The target is a PD(D/E)XK endonuclease domain-containing protein from Acidilobus sp. 7A.

Target sequence, possibly a single domain of the protein: MEMTAARLATEYLVKMGYSVVMKYRRGPGPYDMVVSKDCERYTVEVKGRRVPKGRWDERLCMSISFTENEVQYLDSRRYRHIICIVYIGDEGQREVNCVTPDEFEKRWKRVHDVNAEREGRHVFRSRGCGREAVNLDE

Starting minibinder sequence: MTDEEEGEAINDRYIEKFDALFAKYLQRVKENGAKKDEIWAEYNRKFEKIADELEEELRRFRAAVARRRGA

A model of the two together, with the target as the first chain:
């Protein structure tokens, strides 16, 4: 799953004009690759989720998680960091959303998960999950 | 060793450097959180230096591969 998501994110970023400088092949650094565009370097974190058959419309309700290192990196970096959220549907659907940390925090909210918190993991869910647009703003 | 394996070896050496740099950053922040902004700035400076070295090495590697393949 993570290798497929990384490939999709890479293809997206290359189409947007980025060049790949370095990819992690194994092991979880605080990011998955380094890319460059217009003489600027960006670290990229890829979060992939497989969406079961028949569940594509529920993809925004699927949580994503960050390790402690990944969260510290996200909290420390407002610029030159990219977070790519990749949904891979079992029926062939694909969606790649690459955003800055500020955009991520606007669109995603930390949720409480006692077990994840004990392990130093941080869980996020899209603010769009289950939301009726009018009522949630109130 | 194939060209692909050689390229992966270059990448792996630099991954080790990036990992070591980040581990030092985390340790320094743990020891002196009040100086986090200064420590972050030094981390970024060293990150860019390592990235420069990697890109130069990759450039030379790609040129060598192209010559071997008759380009």
């Amino acid at each position: 799953m993570e290798m497929t998501a990384a490939r999709l994110a890479t293809e997206y970023l290359v189409k947007m004009g980025y060049s790949v400088v370095m990819k992690y092949r194994r092991g979880p650094g605080p990011y998955d690759m380094v890319v460059s565009k217009d003489c600027e370097r960006y670290t990229v974190e890829v979060k992939g989720r497989r969406v079961p058959k028949g569940r594509w419309d529920e993809r925004l309700c699927m949580s994503i998680s960050f390790t402690e290192n990944e969260v510290q990196y996200l909290d420390s970096r407002r610029y030159r960091h990219i977070i790519c959220i990749v949904y891979i549907g079992d029926e062939g659907q694909r969606e790649v959303n690459c955003v800055t940390p500020d955009e991520f925090e606007k669109r995603w909210k930390r949720v409480h998960d006692v077990n994840a918190e004990r392990e130093g993991r941080h869980v996020f869910r899209s603010r769009g999950c289950g939301r009726e647009a009018v009522n949630l703003d109130e | 060793m194939t060209d692909e394996e050689e390229g992966e070896a270059i990448n792996d050496r630099y991954i080790e450097k990036f990992d070591a740099l980040f581990a030092k950053y985390l340790q320094r922040v743990k020891e002196n959180g009040a100086k986090k902004d200064e420590i972050w700035a030094e981390y970024n400076r060293k990150f860019e230096k390592i990235a420069d070295e990697l890109e130069e090495e990759l450039r030379r590697f790609r040129a060598a591969v192209a010559r071997r393949r008759g380009a």

All structures and binding effects described here were predicted by computation, not measured in a laboratory.

After E8D+N44D, the predicted affinity for the target was higher. On the binder's first helix, E8 had rested against target R25, whereas the shorter D8 formed a salt bridge with target K23. On the second helix, N44 had hydrogen-bonded to target R77, and D44 made salt bridges with both R77 and R80. A negative charge plausibly suited those arginines better than a neutral amide, although the replacements could not be credited separately. This candidate became the incumbent.

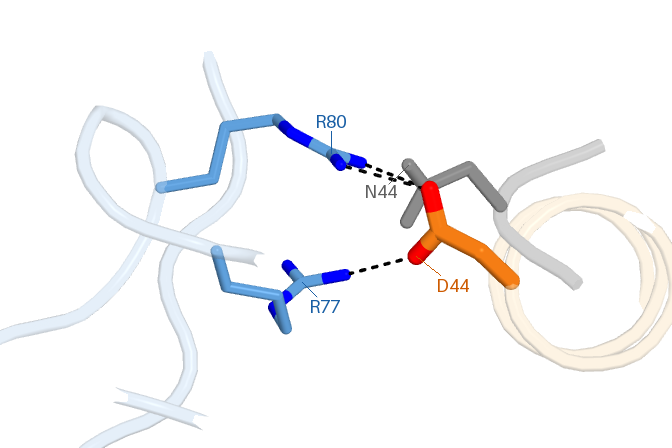
N44D beside target R77 and R80, with the old side chain in gray, the new one in orange and target residues in blue. Only one of the repeated predictions is pictured each time, with dashes for its possible hydrogen bonds; only those that persist from model to model count as bonds in the text.

The mutant I15V+L26Q, built on that design, showed enhanced binding in the model. Both positions lay on the first helix. The smaller V15 kept contact with target M22 and traded R25 for Y24. L26 had only grazed target N69, but Q26 hydrogen-bonded to N69 and Q72, suggesting that an amide fitted this polar patch better than a hydrocarbon. Binder D8 also switched its salt bridge to target R25, where D12 joined it. The new incumbent carried both replacements along with the earlier pair.

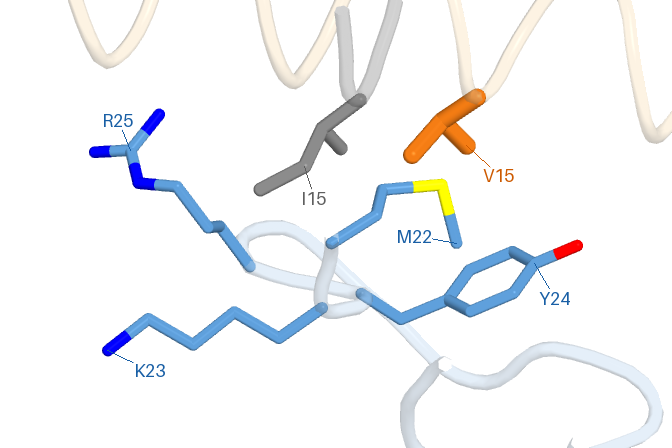
I15V with target M22, K23, Y24 and R25.

For D12G+E55D, predicted binding deteriorated sharply relative to the incumbent. Glycine left the first helix without D12's salt bridge to target R25, and it also tends to destabilize helices. On the second helix, D55 kept the salt bridge to target R41 but lost the contact that the longer E55 had made with target V21. Either loss could have mattered, and the incumbent stayed.

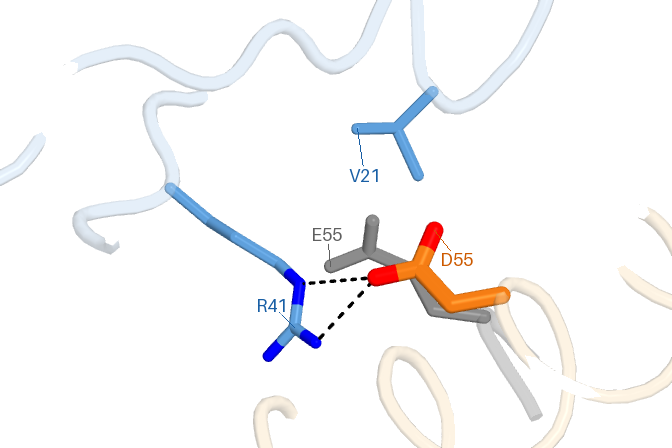
E55D near target V21 and R41.

After F22L+E48Y, the expected affinity was much lower. In the incumbent, binder F22 lay against target P30, N69 and Y73, while binder E48 paired with target R41 and R77. The candidate could not be placed reliably on the target, so its contacts were unknown. Giving up an aromatic ring on one helix and a negative charge on the other was a plausible cause.

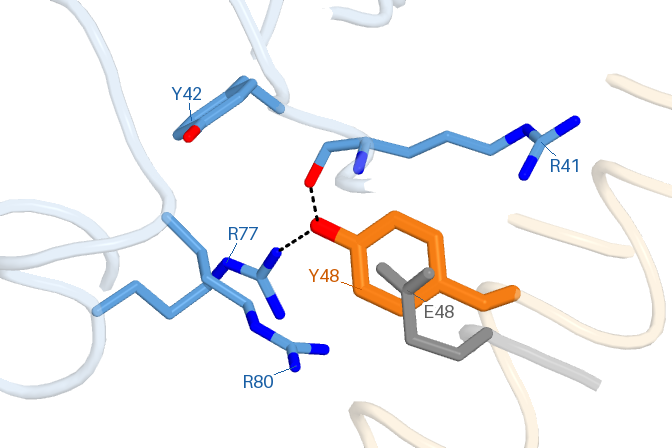
E48Y with target R41, Y42, R77 and R80.

The mutant D12E+E48L had diminished binding in the prediction. Although E12 kept the negative charge, it did not hold on to target R25, and binder D8 lost that arginine too, while binder D19 picked it up. L48 leaned on target R41 but could not reproduce the glutamate's salt bridges to R41 and R77. Side-chain length may have mattered at position 12, and charge at position 48. Neither replacement was kept.

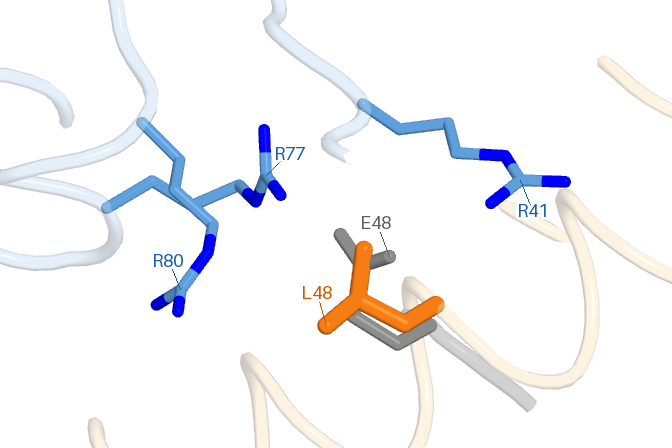
E48L among target R41, R77 and R80.

With F47H+E55R, computed binding fell far below the incumbent's. Binder F47, in the middle of the second helix, had nestled against target Y31, T43 and R77, and histidine offered a smaller, more polar ring. R55 put a positive charge where glutamate had paired with target R41, which would be expected to repel. No trustworthy complex emerged, so these explanations rested on chemistry alone.

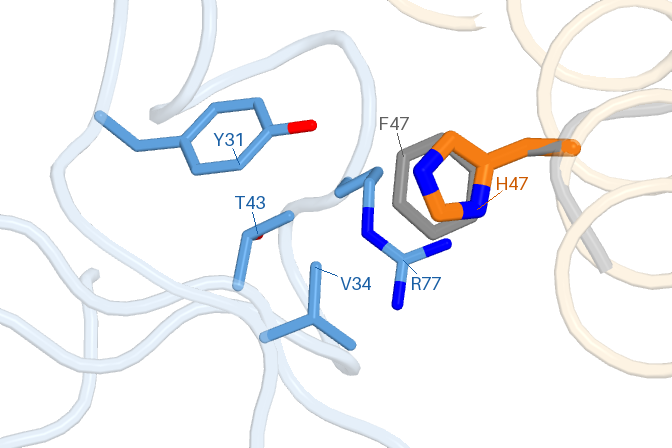
F47H, overlaid on the earlier design's pose, with target Y31, V34, T43 and R77.

After F47E+E55D, the modelled affinity was again much lower, and the binding arrangement was too uncertain to read. Glutamate replaced the binder's ring against target Y31 and T43 with a charged group that is costly to bury. Aspartate shortened the binder side chain that had reached target V21 and R41. Having target R77 near position 47 was apparently not enough to make this pair of acids work.

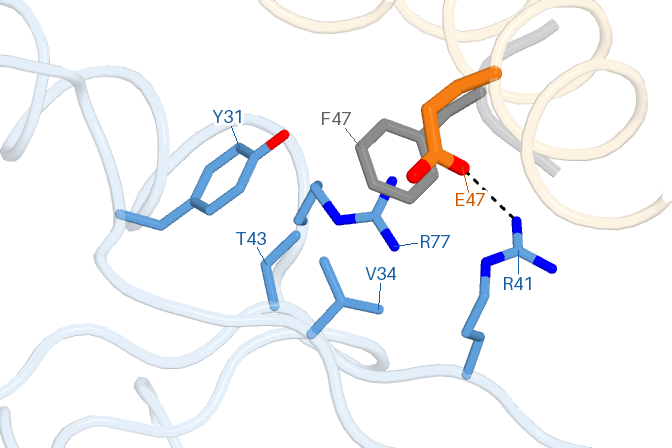
F47E with target Y31, V34, R41, T43 and R77.

The mutant F47W+A51N showed greatly diminished predicted binding. Binder W47 kept the phenylalanine's partners, added target V34 and hydrogen-bonded to target Y31. One turn along, however, N51 only brushed target M22 and R41, where alanine had sat against R41. The binder moved, and its first helix lost the links from D8 to target R25 and from N11 to the target's K23 backbone. Extra bulk at either position may have displaced it, outweighing the local gains.

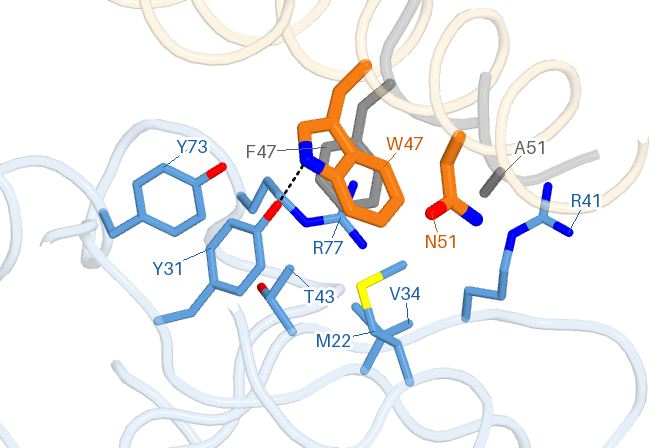
F47W+A51N with target M22, Y31, V34, R41, T43, Y73 and R77.

For K36R+F47E, binding was predicted to deteriorate severely. Binder K36, early in the second helix, had formed a salt bridge with target D75, but arginine found no lasting partner despite having the same charge. E47 hardly engaged target Y31, T43 or R77, consistent with that site preferring a nonpolar ring. Binder D8 and D12 also lost their salt bridges to target R25. The incumbent was retained.

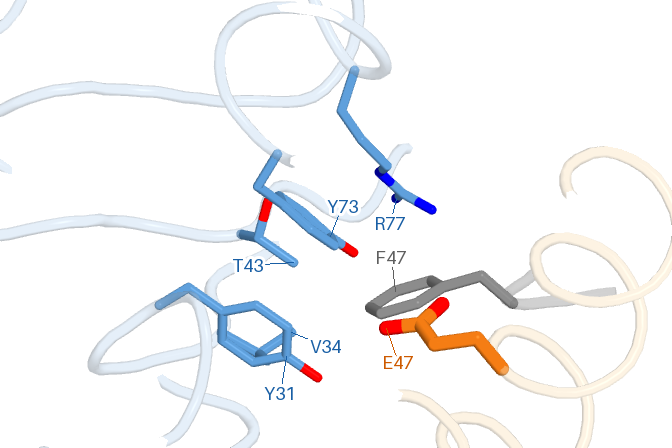
F47E beside target Y31, V34, T43, Y73 and R77.

After F22L+D52N, the computed affinity was far lower. Binder L22 still touched target P30 and Y73 but no longer reached N69. On the second helix, N52 reduced a salt bridge with target R41 to a hydrogen bond. Binder K36 and W40 also came away from target D75. Both replacements looked conservative, yet each seemed to give a weaker version of the original interaction.

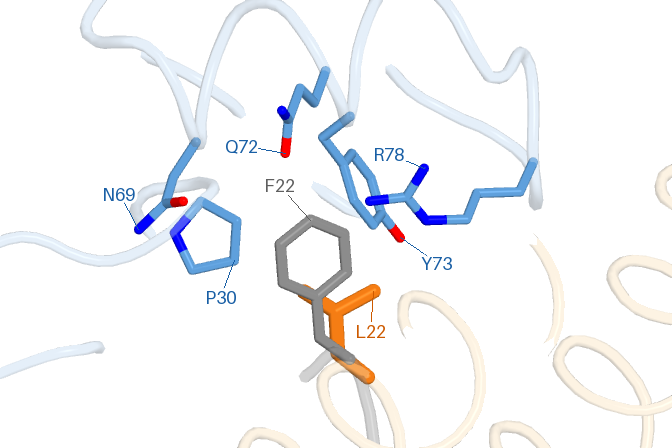
F22L with target P30, N69, Q72, Y73 and R78.

The mutant N11W+Q26H was expected to bind far more weakly. Binder N11 had hydrogen-bonded to the backbone of target K23, whereas tryptophan merely lay against M22 and K23. Binder H26 kept the hydrogen bond to target N69 but lost the one to Q72. The salt bridges from binder D8 and D12 to target R25 disappeared as well, though D19 gained one. Larger rings apparently did not make up for well-placed amides.

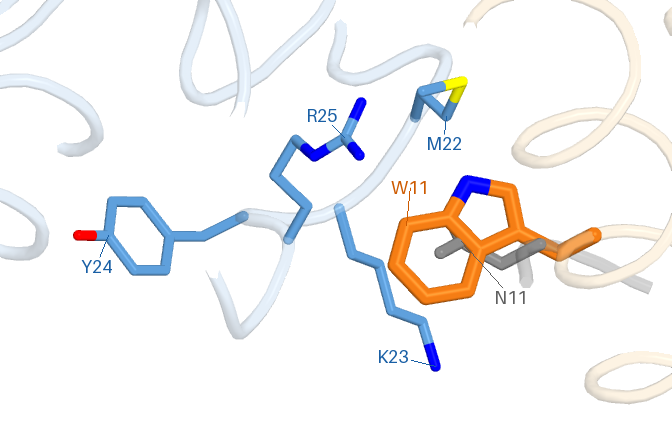
N11W next to target M22, K23, Y24 and R25.

With D12N+F47I, predicted binding was much poorer than the incumbent's. The neutral N12 gave up the salt bridge to target R25 and only skimmed target R26. I47 lost the phenylalanine's contacts with target Y31, T43 and R77, making just a glancing approach to Y73. This suggested that hydrophobicity alone was insufficient at binder position 47, although the lost charge at position 12 could also have explained the drop.

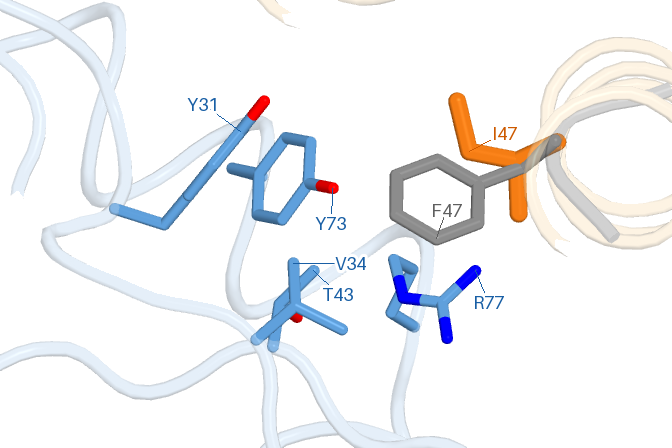
F47I with target Y31, V34, T43, Y73 and R77.

After D8E+K36E, the affinity was predicted to be much lower. Restoring glutamate at binder position 8 preserved the contact and salt bridge with target R25. E36, however, replaced the partner of target D75 with a like charge, and that salt bridge vanished. Nearby, binder W40 lost target D75, and binder Y43 lost target S76 and R77. The contacts pointed toward the charge reversal, without isolating it.

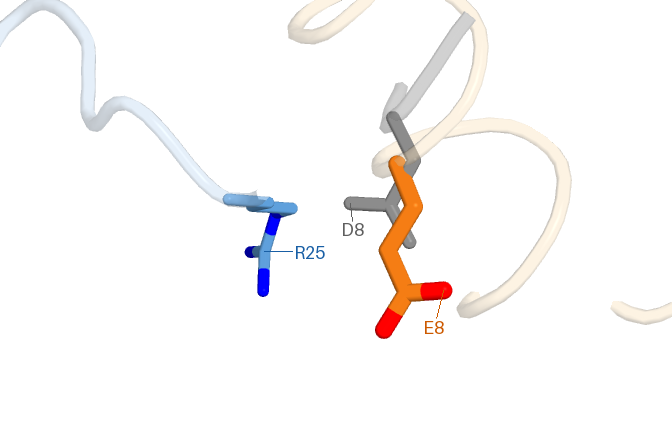
D8E beside target R25.

The mutant E48W+L54M had strongly diminished binding in the model. Binder W48 spread over target V34, R41, Y42 and R77, but without the glutamate's salt bridges. Farther along the second helix, M54 kept target M22 and exchanged V21 for Y24. The binder settled in a different position, losing the N11 hydrogen bond to target K23 and the D12 salt bridge to target R25. A broader local contact seemed a poor trade for charge pairing.

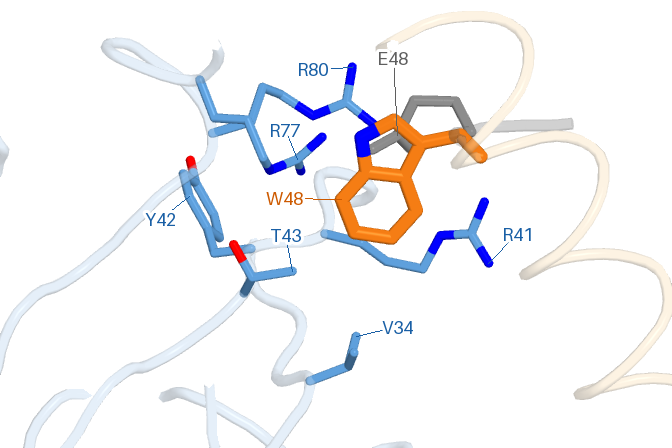
E48W with target V34, R41, Y42, T43, R77 and R80.

For D19E+F47L, computed binding deteriorated greatly, and no dependable placement of the binder was found. Binder D19 had lain against target Y24 and hydrogen-bonded to it, a geometry that an extra methylene might disturb. Leucine kept position 47 nonpolar but lacked the flat ring that had met target Y31, T43 and R77. There were no reliable contacts to show which mattered more.

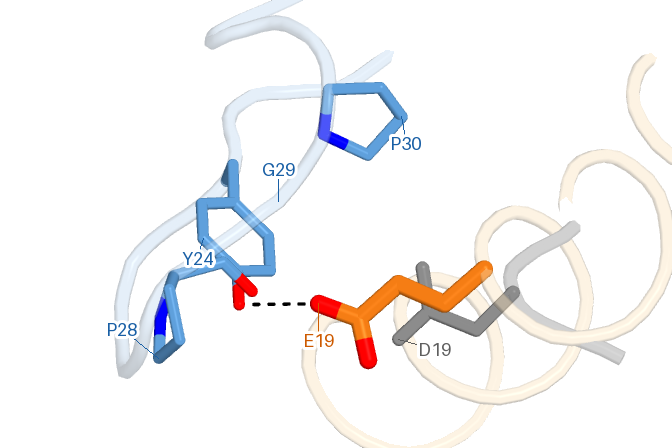
D19E near target Y24, P28, G29 and P30.

After F22V+D44N, the predicted affinity was far lower. Binder V22, like leucine before it, retained target P30 and Y73 but fell short of N69. Returning binder position 44 to asparagine removed the salt bridges to target R77 and R80, with no steady interaction in their place. The binder shifted, so that D19 lost target Y24 and Q26 lost its hydrogen bond to target N69. This fitted the earlier hint that position 44 benefited from charge.

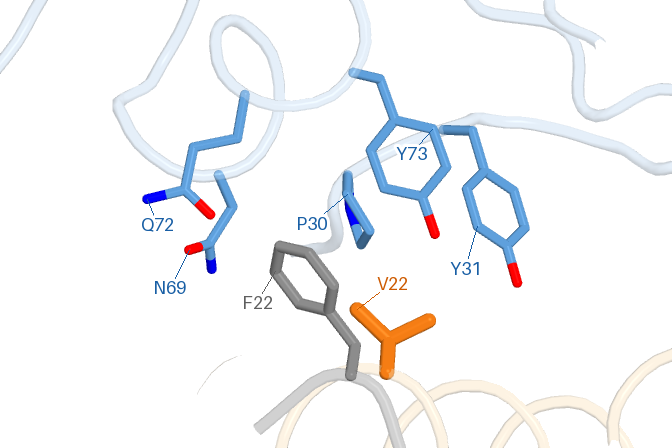
F22V with target P30, Y31, N69, Q72 and Y73.

The mutant D19N+E48R showed a large loss of modelled binding, with no credible docked arrangement. N19 removed the charge from the binder residue that had hydrogen-bonded to target Y24. R48 brought a positive charge to the spot where glutamate had bridged target R41 and R77. Repulsion was a reasonable suspect, but the contribution of N19 remained unknown.

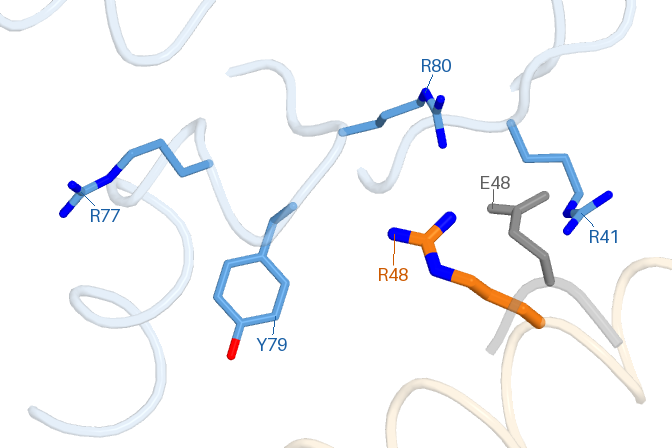
E48R among target R41, R77, Y79 and R80.

With D44E+L54I, predicted binding was worse than the incumbent's. Binder E44 kept the salt bridge to target R77 but missed R80, while I54 touched target V21 and M22 just as leucine had. Binder Q26 also lost target Q72, and K36 lost target D75. The shorter aspartate may have been better placed to serve both arginines, though an effect of isoleucine's branching could not be excluded.

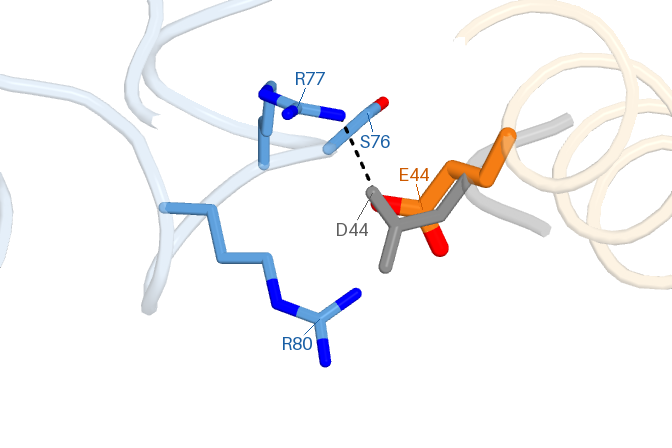
D44E with target S76, R77 and R80.

After D44E+F47Y, the expected affinity was much lower. Binder E44 again paired with target R77 alone. Y47 kept target T43 and gained V34 but lost Y31 and R77, and on the first helix Q26 let go of target Q72. Since the preceding candidate shared D44E and suffered less, the added hydroxyl may have fitted poorly, although the two also differed at position 54.

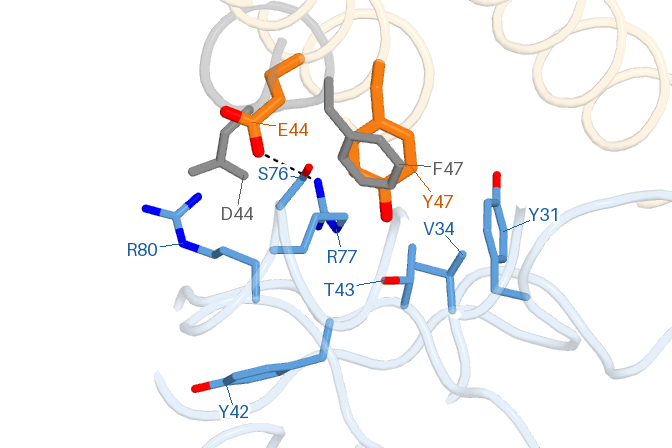
F47Y+D44E with target Y31, V34, Y42, T43, S76, R77 and R80.

The best design overall was therefore the second candidate, carrying E8D+I15V+L26Q+N44D. It was predicted to bind far better than the starting design, with a confidently modelled interface.

Final sequence: MTDEEEGDAINDRYVEKFDALFAKYQQRVKENGAKKDEIWAEYDRKFEKIADELEEELRRFRAAVARRRGA

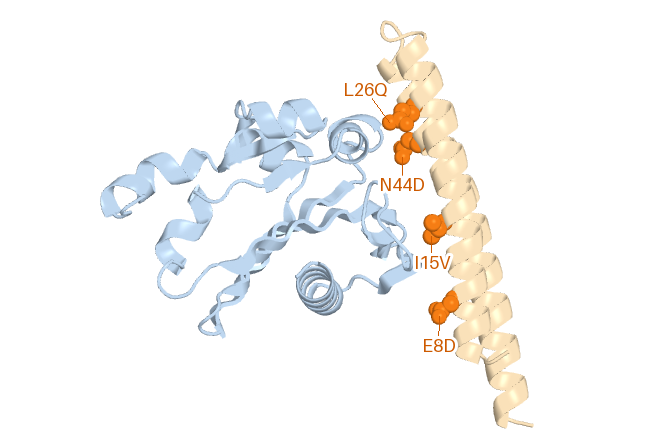
The whole final complex, with the target in pale blue, the binder in pale orange and side chains that differ from the start as orange spheres.

Taken together, the predictions favored a binder that met the target's arginines with well-placed acids. Binder D8 and D12 served target R25, D44 served R77 and R80, E48 served R41 and R77, and D52 and E55 also served R41. Target D75 called for the opposite charge, supplied by binder K36. Length seemed to count as well as charge, with aspartate favored at binder positions 12 and 44 and glutamate at 55.

Among the uncharged contacts, the models favored phenylalanine at binder position 22, against target P30, N69 and Y73, and at 47, against target Y31, T43 and R77. Binder V15, F18 and L54 covered target M22, while W40 and Y43 lay along the target's helix around S76 and the small A51 sat against target R41. Hydrogen bonds came from binder N11 to the target's K23 backbone, D19 to target Y24, and Q26 to target N69 and Q72.

Because replacements always came in pairs, these preferences were inferences about individual positions. With that limit, the predictions argued against neutralizing or reversing the paired charges, swapping either F22 or F47 even for a similar residue, and adding bulky rings whose local contacts came with losses elsewhere on the interface.